# Reading a Nanobody Interface: An AroM Family Protein

The target is an AroM family protein from an Anaerolineales bacterium.

Target sequence: MTQQIGALVIGQTPRPDLVDPLAALLPHVTIVQRGALAGLVPADLPDPAGAAYPLTTRLRDGQLVTVPESFLLPRLQQRLDELEAGGILTNILLCAGTFAGLGGRGTLINPFRITLAVAQSLGLQKLGLIVPIPEQAPPVAARWQAAGFATTAWAADILHQDATMLAHCQAQIQQHGLDALLLDYVGYPADAVANLRHNFPIPLLDLGDLALRATASLIVKNLATD

Starting nanobody, numbered sequentially along the chain shown rather than by an antibody scheme: QVQLQESGGGLVQAGGSLRLSCAASGSISNVAYRGWYRQAPGKQRELVAAIYSNGSTWYANSVKGRFTISRDNAANTVYLQMNSLKPEDTAVYYCNVVLIDRDGDLTYYWGQGTQVTVSS

Backbone model:
């Protein structure tokens, strides 16, 4: 019996950029993808600017769209329910959003919750929060503040790490006495994260990588049928 | 359950100043931040400034050094001081309050908006 796990994306599938790193950790596991924006076109999407925490994702053609978290949550719940109804009881959310209330009868790996547990266990107190777009900085900072951390948050394009971006990160670390940097995004390439980590003497928490490794740790060959 | 009312908008010449106010009524607890957004004709609504519960602030690059967000917790009011106004600052300005619960869930409340027009 081939073990299956589910991967929830907030956009449309397939997302090999998000799923292939997990597949590399779990070469004998089938990964079933579901997307919250399946079947939608840009005209179907709500205006993100007036409502709630904005999330940026991709449609099937690669087009970037920004939608409110509140639009995504019920659609993610429907996709999770479908996965569980099909017998897939271990699922990973491939997004940094909290999506509180999202869940089912199985296990849902949530990158925010995994990273929160790690940060708490390490005794971190002062976090530098790197977000992909500026509009996310206040709500992300607030979520980590509510969890008990002192925070400073800024947007940076870690895929294009120039001297100005790196100098700004260093200035934030020094000015605020940061204990760690945290990438509030799922899907950064490993080489971009490694280059950023190389430039600074404090830990760098990658929400995406932590979630993938937690998922891989839960996959145990306990019930072989051969 | 939270009602917000903006005031202080109007017509001003370029280089001038305005101060917006946003009074909140109703129960406010567990505030994550209070913010000012704007929406210009034909454009999407954008976040301009925010003030966190601990008093620290955030500004969009387009307004840094010109706009200042502040608050008066006793009056349950936030302000946006807008200096060195430019025609491109012309928009409807909306305030919000964002509440956060112990699970990290955000709830957004919005005002009705106040028009700011900057003439050249």
């Amino acid at each position: 019996m081939t073990q299956q796990i589910g991967a929830l994306v907030i956009g449309q599938t397939p997302r090999p950029d998000l799923v292939d790193p997990l597949a590399a950790l779990l070469p004998h596991v089938t990964i079933v993808q579901r997307g919250a924006l399946a079947g939608l076109v840009p005209a179907d999407l709500p205006d993100p600017a007036g409502a709630a925490y904005p999330l940026t994702t991709r449609l099937r053609d690669g087009q970037l769209v920004t939608v409110p978290e509140s639009f995504l949550l019920p659609r993610l719940q429907q996709r999770l329910d479908e996965l569980e109804a099909g017998g897939i009881l271990t699922n990973i959310l491939l997004c940094a959003g909290t999506f509180a209330g999202l869940g089912g009868r199985g296990t849902l790996i949530n990158p925010f919750r995994i990273t929160l547990a790690v940060a708490q266990s390490l005794g971190l107190q002062k976090l530098g929060l790197i977000v992909p777009i500026p509009e996310q900085a206040p709500p992300v900072a607030a979520r980590w503040q509510a969890a008990g951390f002192a925070t400073t948050a800024w947007a940076a394009d870690i895929l294009h790490q120039d001297a100005t971006m790196l100098a700004h990160c260093q200035a934030q670390i020094q000015q605020h006495g940061l204990d760690a940097l945290l990438l509030d995004y799922v899907g950064y390439p490993a080489d971009a994260v490694a280059n950023l980590r190389h430039n600074f003497p404090i830990p760098l928490l990658d929400l995406g990588d932590l979630a993938l490794r937690a998922t891989a740790s839960l996959i145990v060959k306990n019930l072989a049928t051969d | 359950q939270v009602q917000l009312q903006e005031s202080g908008g109007g017509l001003v010449q370029a280089g001038g100043s305005l101060r917006l106010s946003c009074a909140a009524s109703g129960s406010i607890s567990n505030v994550a931040y209070r913010g000012w957004y704007r929406q210009a004709p034909g454009k999407q609504r954008e976040l301009v400034a925010a003030i966190y519960s601990n008093g620290s602030t955030w500004y969009a690059n387009s307004v840094k050094g010109r706009f200042t967000i502040s608050r008066d917790n006793a009056a349950n009011t936030v302000y946006l001081q807008m200096n060195s106004l430019k025609p491109e600052d012309t928009a409807v300005y909306y305030c919000n309050v964002v509440l956060i619960d112990r699970d990290g869930d955000l709830t957004y409340y919005w005002g009705q908006g106040t028009q700011v027009t900057v003439s050249s």

The structures here are computed models, and every reported effect on binding likewise comes from a computed interface score, not from an experiment.

## N54D

The first step changes N54, in the binder's CDR2, to aspartate. If N54D is tested, it should come out ahead of the working design; the predicted gain is plain. Before the mutation, N54 only grazes the target's Q145. Afterwards, D54 has no lasting contact with the target at all. The local contacts therefore do not explain the improvement. The mutation adds a negative charge at the edge of the interface, but nothing in the model shows that charge at work. D54 is carried forward.

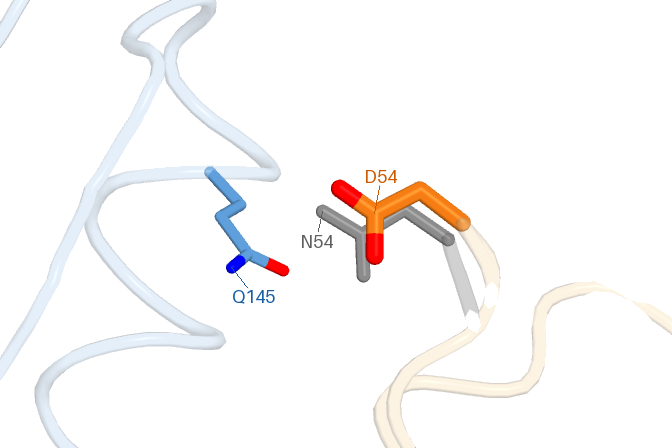
Close-up of N54D, with the old side chain in gray, the new one in orange and the target's Q145 in blue. Only one of the repeated predictions is pictured each time, with dashes for its possible hydrogen bonds; the description keeps to bonds found in a majority of the models.

## Y33L

Y33 sits in CDR1, and this step replaces it with leucine. If Y33L is applied to the binder, predicted binding will go down, and by a large margin. In the working design, the tyrosine rests against two neighboring helix residues of the target, P138 and P139. The model of the leucine variant is too uncertain to show what replaces that contact. A likely reason for the loss is that leucine, though hydrophobic, lacks the flat aromatic ring that suits proline. Y33 stays.

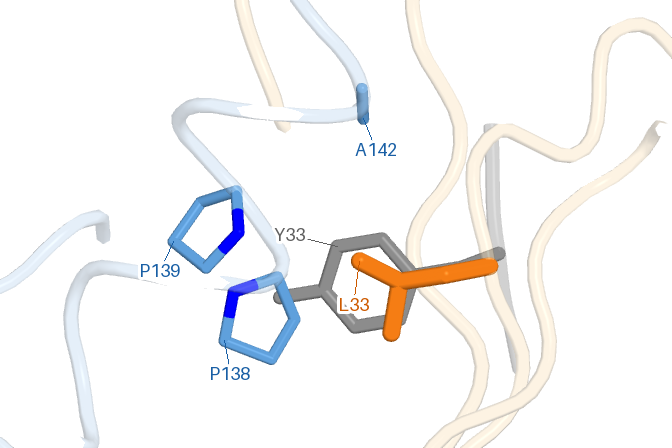
Close-up of Y33L beside the target's P138, P139 and A142.

## I100V, L106V and Y108E

Three CDR3 residues change together here: I100 and L106 each become valine, and Y108 becomes glutamate. The triple variant behaves as a badly compromised binder in the predictions. Before the change, I100 lies against the target's R143 and A146, L106 against P139 and R143, and Y108 against A52 in a target loop. The variant's placement is not reliable enough to read new contacts. Two of the mutations merely trim a hydrophobic side chain, while the third swaps an aromatic ring for a negative charge. That makes Y108E a natural suspect, but the step cannot separate the three. None is kept.

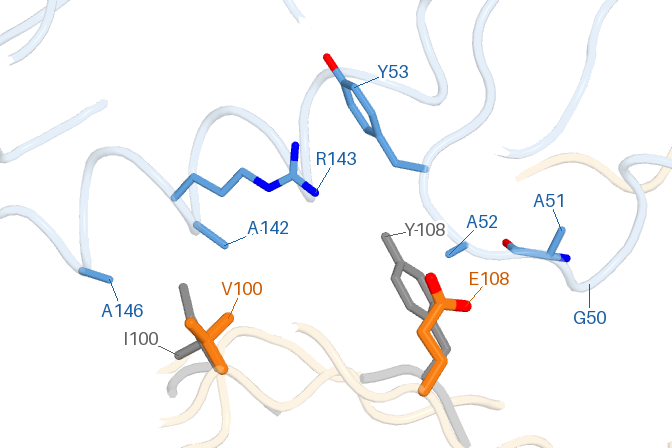
I100V and Y108E laid onto the earlier design's pose, near the target's G50, A51, A52, Y53, A142, R143 and A146.

## G104Y

This step gives G104, in CDR3, a large aromatic side chain. The G104Y variant's predicted binding to the target far outperforms that of the working design. The glycine has only a marginal contact with R143. The tyrosine packs against F112, L116, A146 and A147, all helix residues of the target, and its backbone hydrogen-bonds to R143. Next to it, the backbone of the binder's D103 gains a hydrogen bond to R113. The probable reason is that a broad aromatic side chain covers a largely hydrophobic surface that glycine leaves bare. Y104 joins the working design.

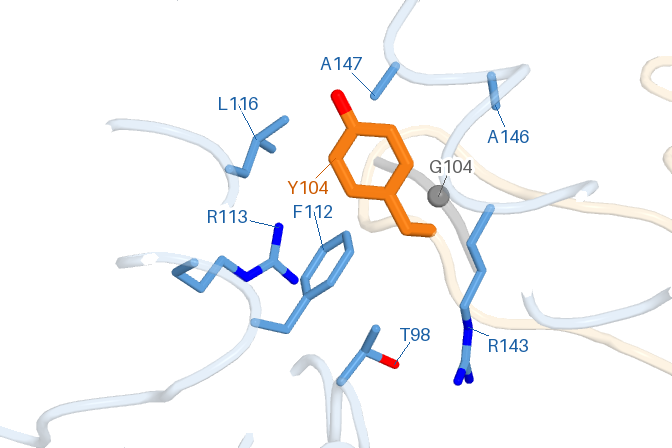
Close-up of G104Y among the target's T98, F112, R113, L116, R143, A146 and A147.

## I100E, D103Y and Y108Q

Again three CDR3 positions change at once: I100 to glutamate, D103 to tyrosine and Y108 to glutamine. If this combination is tested, it should come out far behind the working design. The residues being replaced all touch the target: I100 packs against R143 and A146, D103 against A100 while its backbone bonds to R113, and Y108 against A52 and Y53. No dependable arrangement emerges for the variant. The mutations put polar groups where I100 and Y108 had offered hydrophobic surface, which may account for part of the loss, but the share of each is unknown. The working design is unchanged.

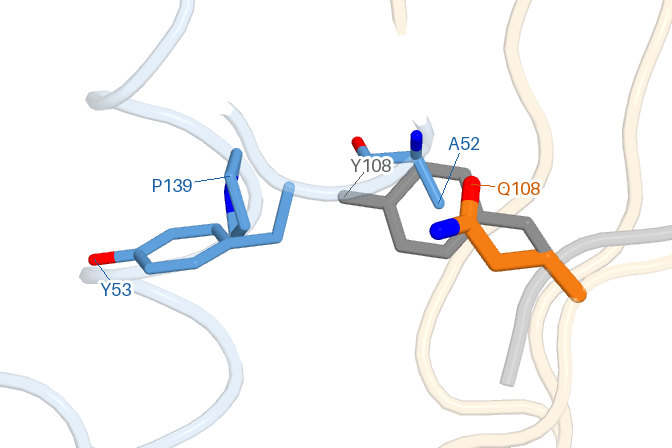
Y108Q laid onto the earlier design's pose, near the target's A52, Y53 and P139.

## A50F, I100E and Y104M

This step joins a CDR2 mutation, A50F, to two in CDR3, I100E and Y104M. If all three are applied to the binder, predicted binding will go down sharply. A50 is a small residue resting on the target's P138. I100 still packs against R143 and A146, and Y104 holds its place against F112, L116, A146 and A147. The variant's pose is again too uncertain to interpret. Phenylalanine may be too bulky for the space alanine fills, and methionine gives up the aromatic ring at 104, but no single mutation can be blamed. All three are dropped.

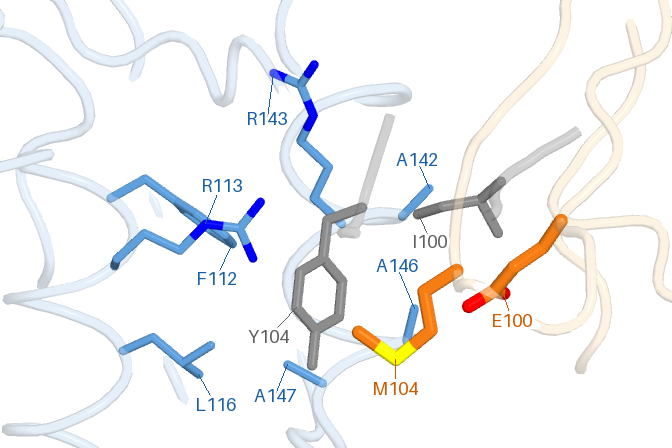
Y104M and I100E laid onto the earlier design's pose, near the target's F112, R113, L116, A142, R143, A146 and A147.

## Y108L

Now Y108 changes alone, to leucine. Variant Y108L behaves as a compromised binder in prediction, with a plain rather than a drastic loss. The tyrosine packs against A52 and Y53 in the target loop; the leucine touches A51 and A52 and loses Y53. Elsewhere, the binder's Y33 gains contact with A142 and Y52 with Q145, while D105 leaves A100. Those gains do not make up the difference. The likely reason is that leucine keeps the hydrophobic character but not the aromatic ring that meets Y53. Y108 remains.

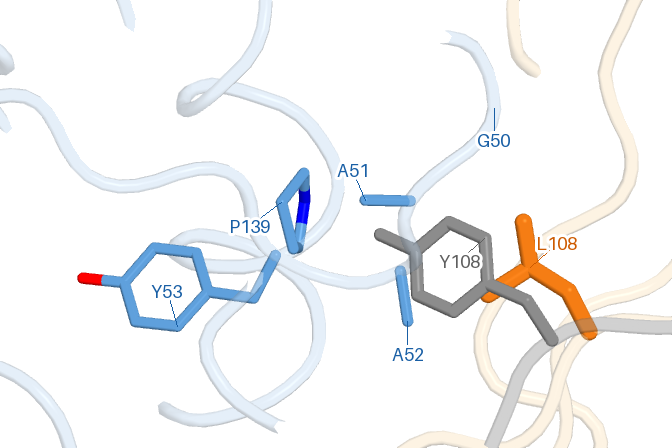
Close-up of Y108L beside the target's G50, A51, A52, Y53 and P139.

## A32G

A32, in CDR1, loses its methyl group and becomes glycine. The A32G variant's predicted binding to the target parallels that of the working design. This fits the contacts: alanine makes only a slight approach to A142, and so does glycine. The binder's Y52 picks up contact with Q145, with no visible benefit. With so little side chain involved on either side of the change, a small effect is unsurprising. The mutation is not adopted at this step, so A32 remains.

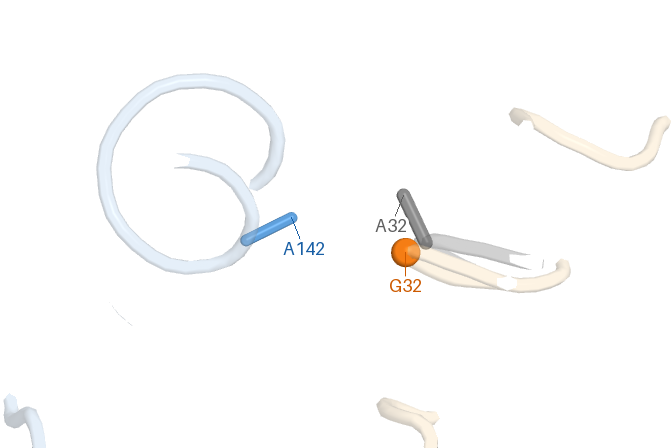
Close-up of A32G beside the target's A142.

## S29T, A32G and D105N

A32G returns, now with S29T in CDR1 and D105N in CDR3. If the trio is tested, it should come out ahead of the working design, by a plain margin. Residue 29 has no lasting target contact before or after, and residue 32 still only brushes A142. The clearest change is at 105. Aspartate bonds to T98 and packs on A100, but it also sits near the target's E69, another negative charge. Asparagine keeps both contacts, adds a side-chain hydrogen bond to the backbone of A100, and carries no charge. Relief of that repulsion is a plausible reason for the gain, though D105N is never tested alone. Nearby, I100 shifts from R143 to A142, and Y104 adds contact with R143. All three mutations are carried forward.

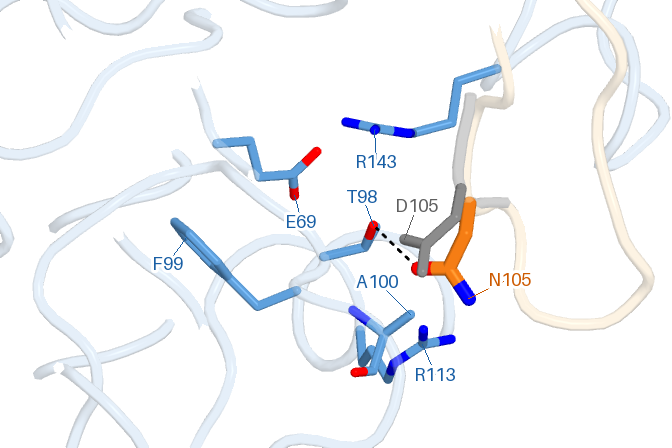
Close-up of D105N near the target's E69, T98, F99, A100, R113 and R143.

## Y33R, D103G and N105S

This step places arginine at 33 in CDR1, and glycine at 103 and serine at 105 in CDR3. If these mutations are applied together, predicted binding will go down by a large margin. They replace the tyrosine on P138 and P139, the aspartate whose backbone bonds to R113, and the asparagine that bonds to T98 and to the backbone of A100. No trustworthy pose shows what survives. Arginine puts a positive charge where an aromatic ring met prolines, and serine is shorter than asparagine; either could hurt, but the step does not isolate them. The working design stands.

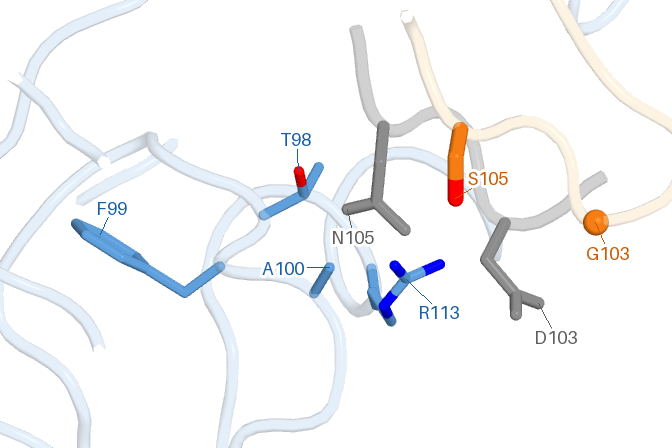
N105S and D103G laid onto the earlier design's pose, near the target's T98, F99, A100 and R113.

## Y33F, W58L and Y108R

Here Y33 becomes phenylalanine, W58 in CDR2 becomes leucine, and Y108 becomes arginine. The triple variant behaves as a severely compromised binder in the predictions. W58 is a broad aromatic residue packed against P134, A137 and P138, while Y33 covers P138 and P139 and Y108 meets A52. The variant's modelled position is too unsure to compare. Y33F is the mildest change, since it keeps the ring; W58L and Y108R each remove one. That points suspicion at the latter two without settling the matter. None is kept.

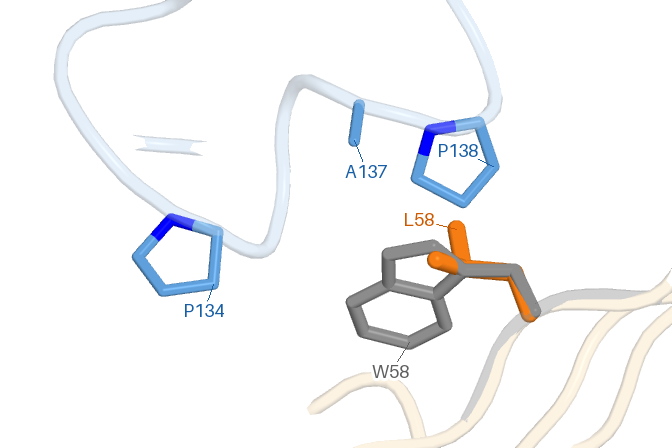
W58L laid onto the earlier design's pose, near the target's P134, A137 and P138.

## Y52L

Y52, in CDR2, is replaced by leucine. The Y52L variant's predicted binding to the target outperforms that of the working design, by a plain margin. The tyrosine packs against P138, A141 and A142; the leucine keeps the first two and gives up A142. Around it, the binder's D54 now hydrogen-bonds to Q145, W58 bonds to the backbone of P134, and the binder's E46 no longer sits close to the like-charged E135. A compact hydrophobic side chain appears sufficient here, and the gain may come from these neighboring changes. L52 is carried forward.

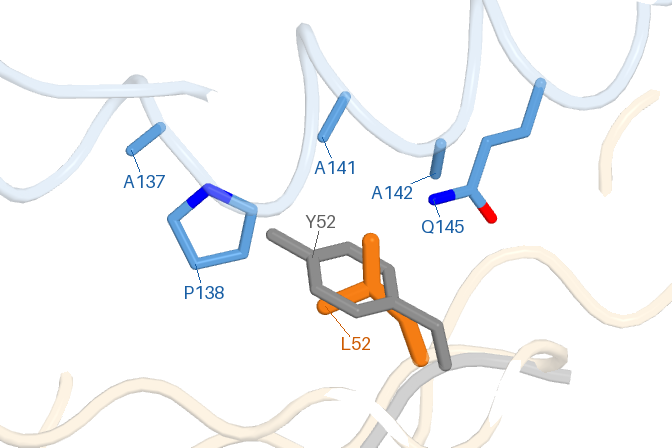
Close-up of Y52L beside the target's A137, P138, A141, A142 and Q145.

## Y108F

Y108 changes alone once more, this time losing only its hydroxyl group. If Y108F is tested, it should come out level with the working design. The tyrosine's side chain hydrogen-bonds to the backbone of A52, and its ring packs on A52 and Y53. Phenylalanine loses the bond and the contact with A52 but stays against Y53. The aromatic ring therefore seems to matter more than the hydroxyl. With no predicted gain, Y108 is retained.

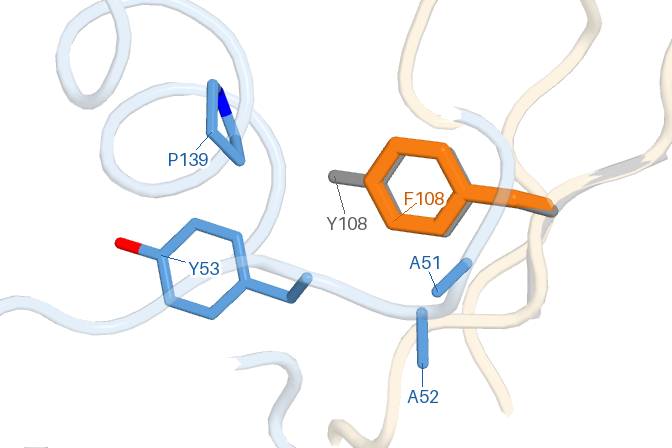
Close-up of Y108F beside the target's A51, A52, Y53 and P139.

## Y33F

The same small change is made at Y33, now in isolation. If Y33F is applied to the binder, predicted binding will stay flat. Tyrosine and phenylalanine both pack against P138 and P139, so the hydroxyl appears to add little, while the shared ring accounts for the contact. Y33 is retained.

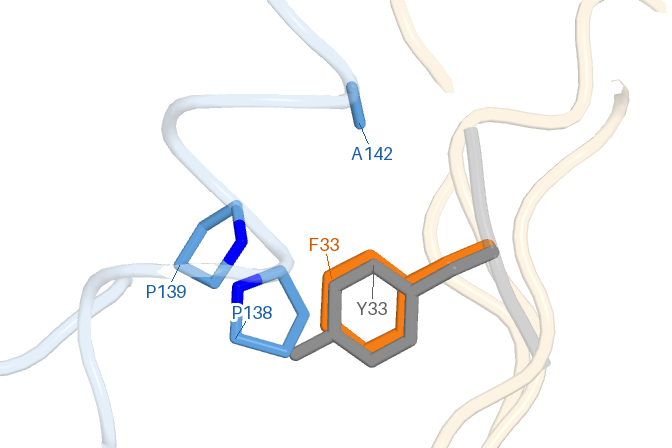
Close-up of Y33F beside the target's P138, P139 and A142.

## The final design

The best design overall is the one reached at Y52L. It carries S29T, A32G, Y52L, N54D, G104Y and D105N, and its predicted binding is far better than the starting nanobody's.

Final binder sequence: QVQLQESGGGLVQAGGSLRLSCAASGSITNVGYRGWYRQAPGKQRELVAAILSDGSTWYANSVKGRFTISRDNAANTVYLQMNSLKPEDTAVYYCNVVLIDRDYNLTYYWGQGTQVTVSS

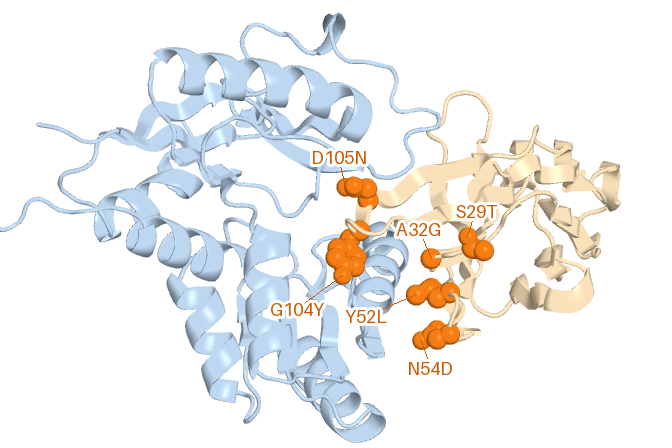
The whole final complex, with the target in pale blue, the binder in pale orange and the side chains that differ from the start as orange spheres.

## What this target wants from a binder

The predictions favor a binder that lays hydrophobic, often aromatic, side chains over the target's proline- and alanine-rich helix surface. Position 33 wants an aromatic ring on P138 and P139: phenylalanine serves as well as tyrosine, but leucine does not. Position 108 follows a similar rule against the loop at A52 and Y53, where leucine is weaker and polar or charged replacements appear only in failing combinations. Position 104 rewards a large aromatic residue that reaches F112, L116 and the nearby alanines; glycine leaves that surface unused.

Not every contact calls for a ring. At 52, leucine is favored over tyrosine. At 100, isoleucine is the safe choice, since glutamate appears only in combinations that fail. W58 and the small A50 are also best left alone, though their replacements were never tested singly.

Polar groups help where they have a partner. Asparagine at 105 reaches T98 and A100 without bringing a negative charge near E69, although its benefit is not separated from that of S29T and A32G. Aspartate at 54 is favored, and in the final model it bonds to Q145. What the predictions advise against is trading aromatic rings for charge or for simple aliphatic bulk at 33 and 108, and placing acids beside the target's own.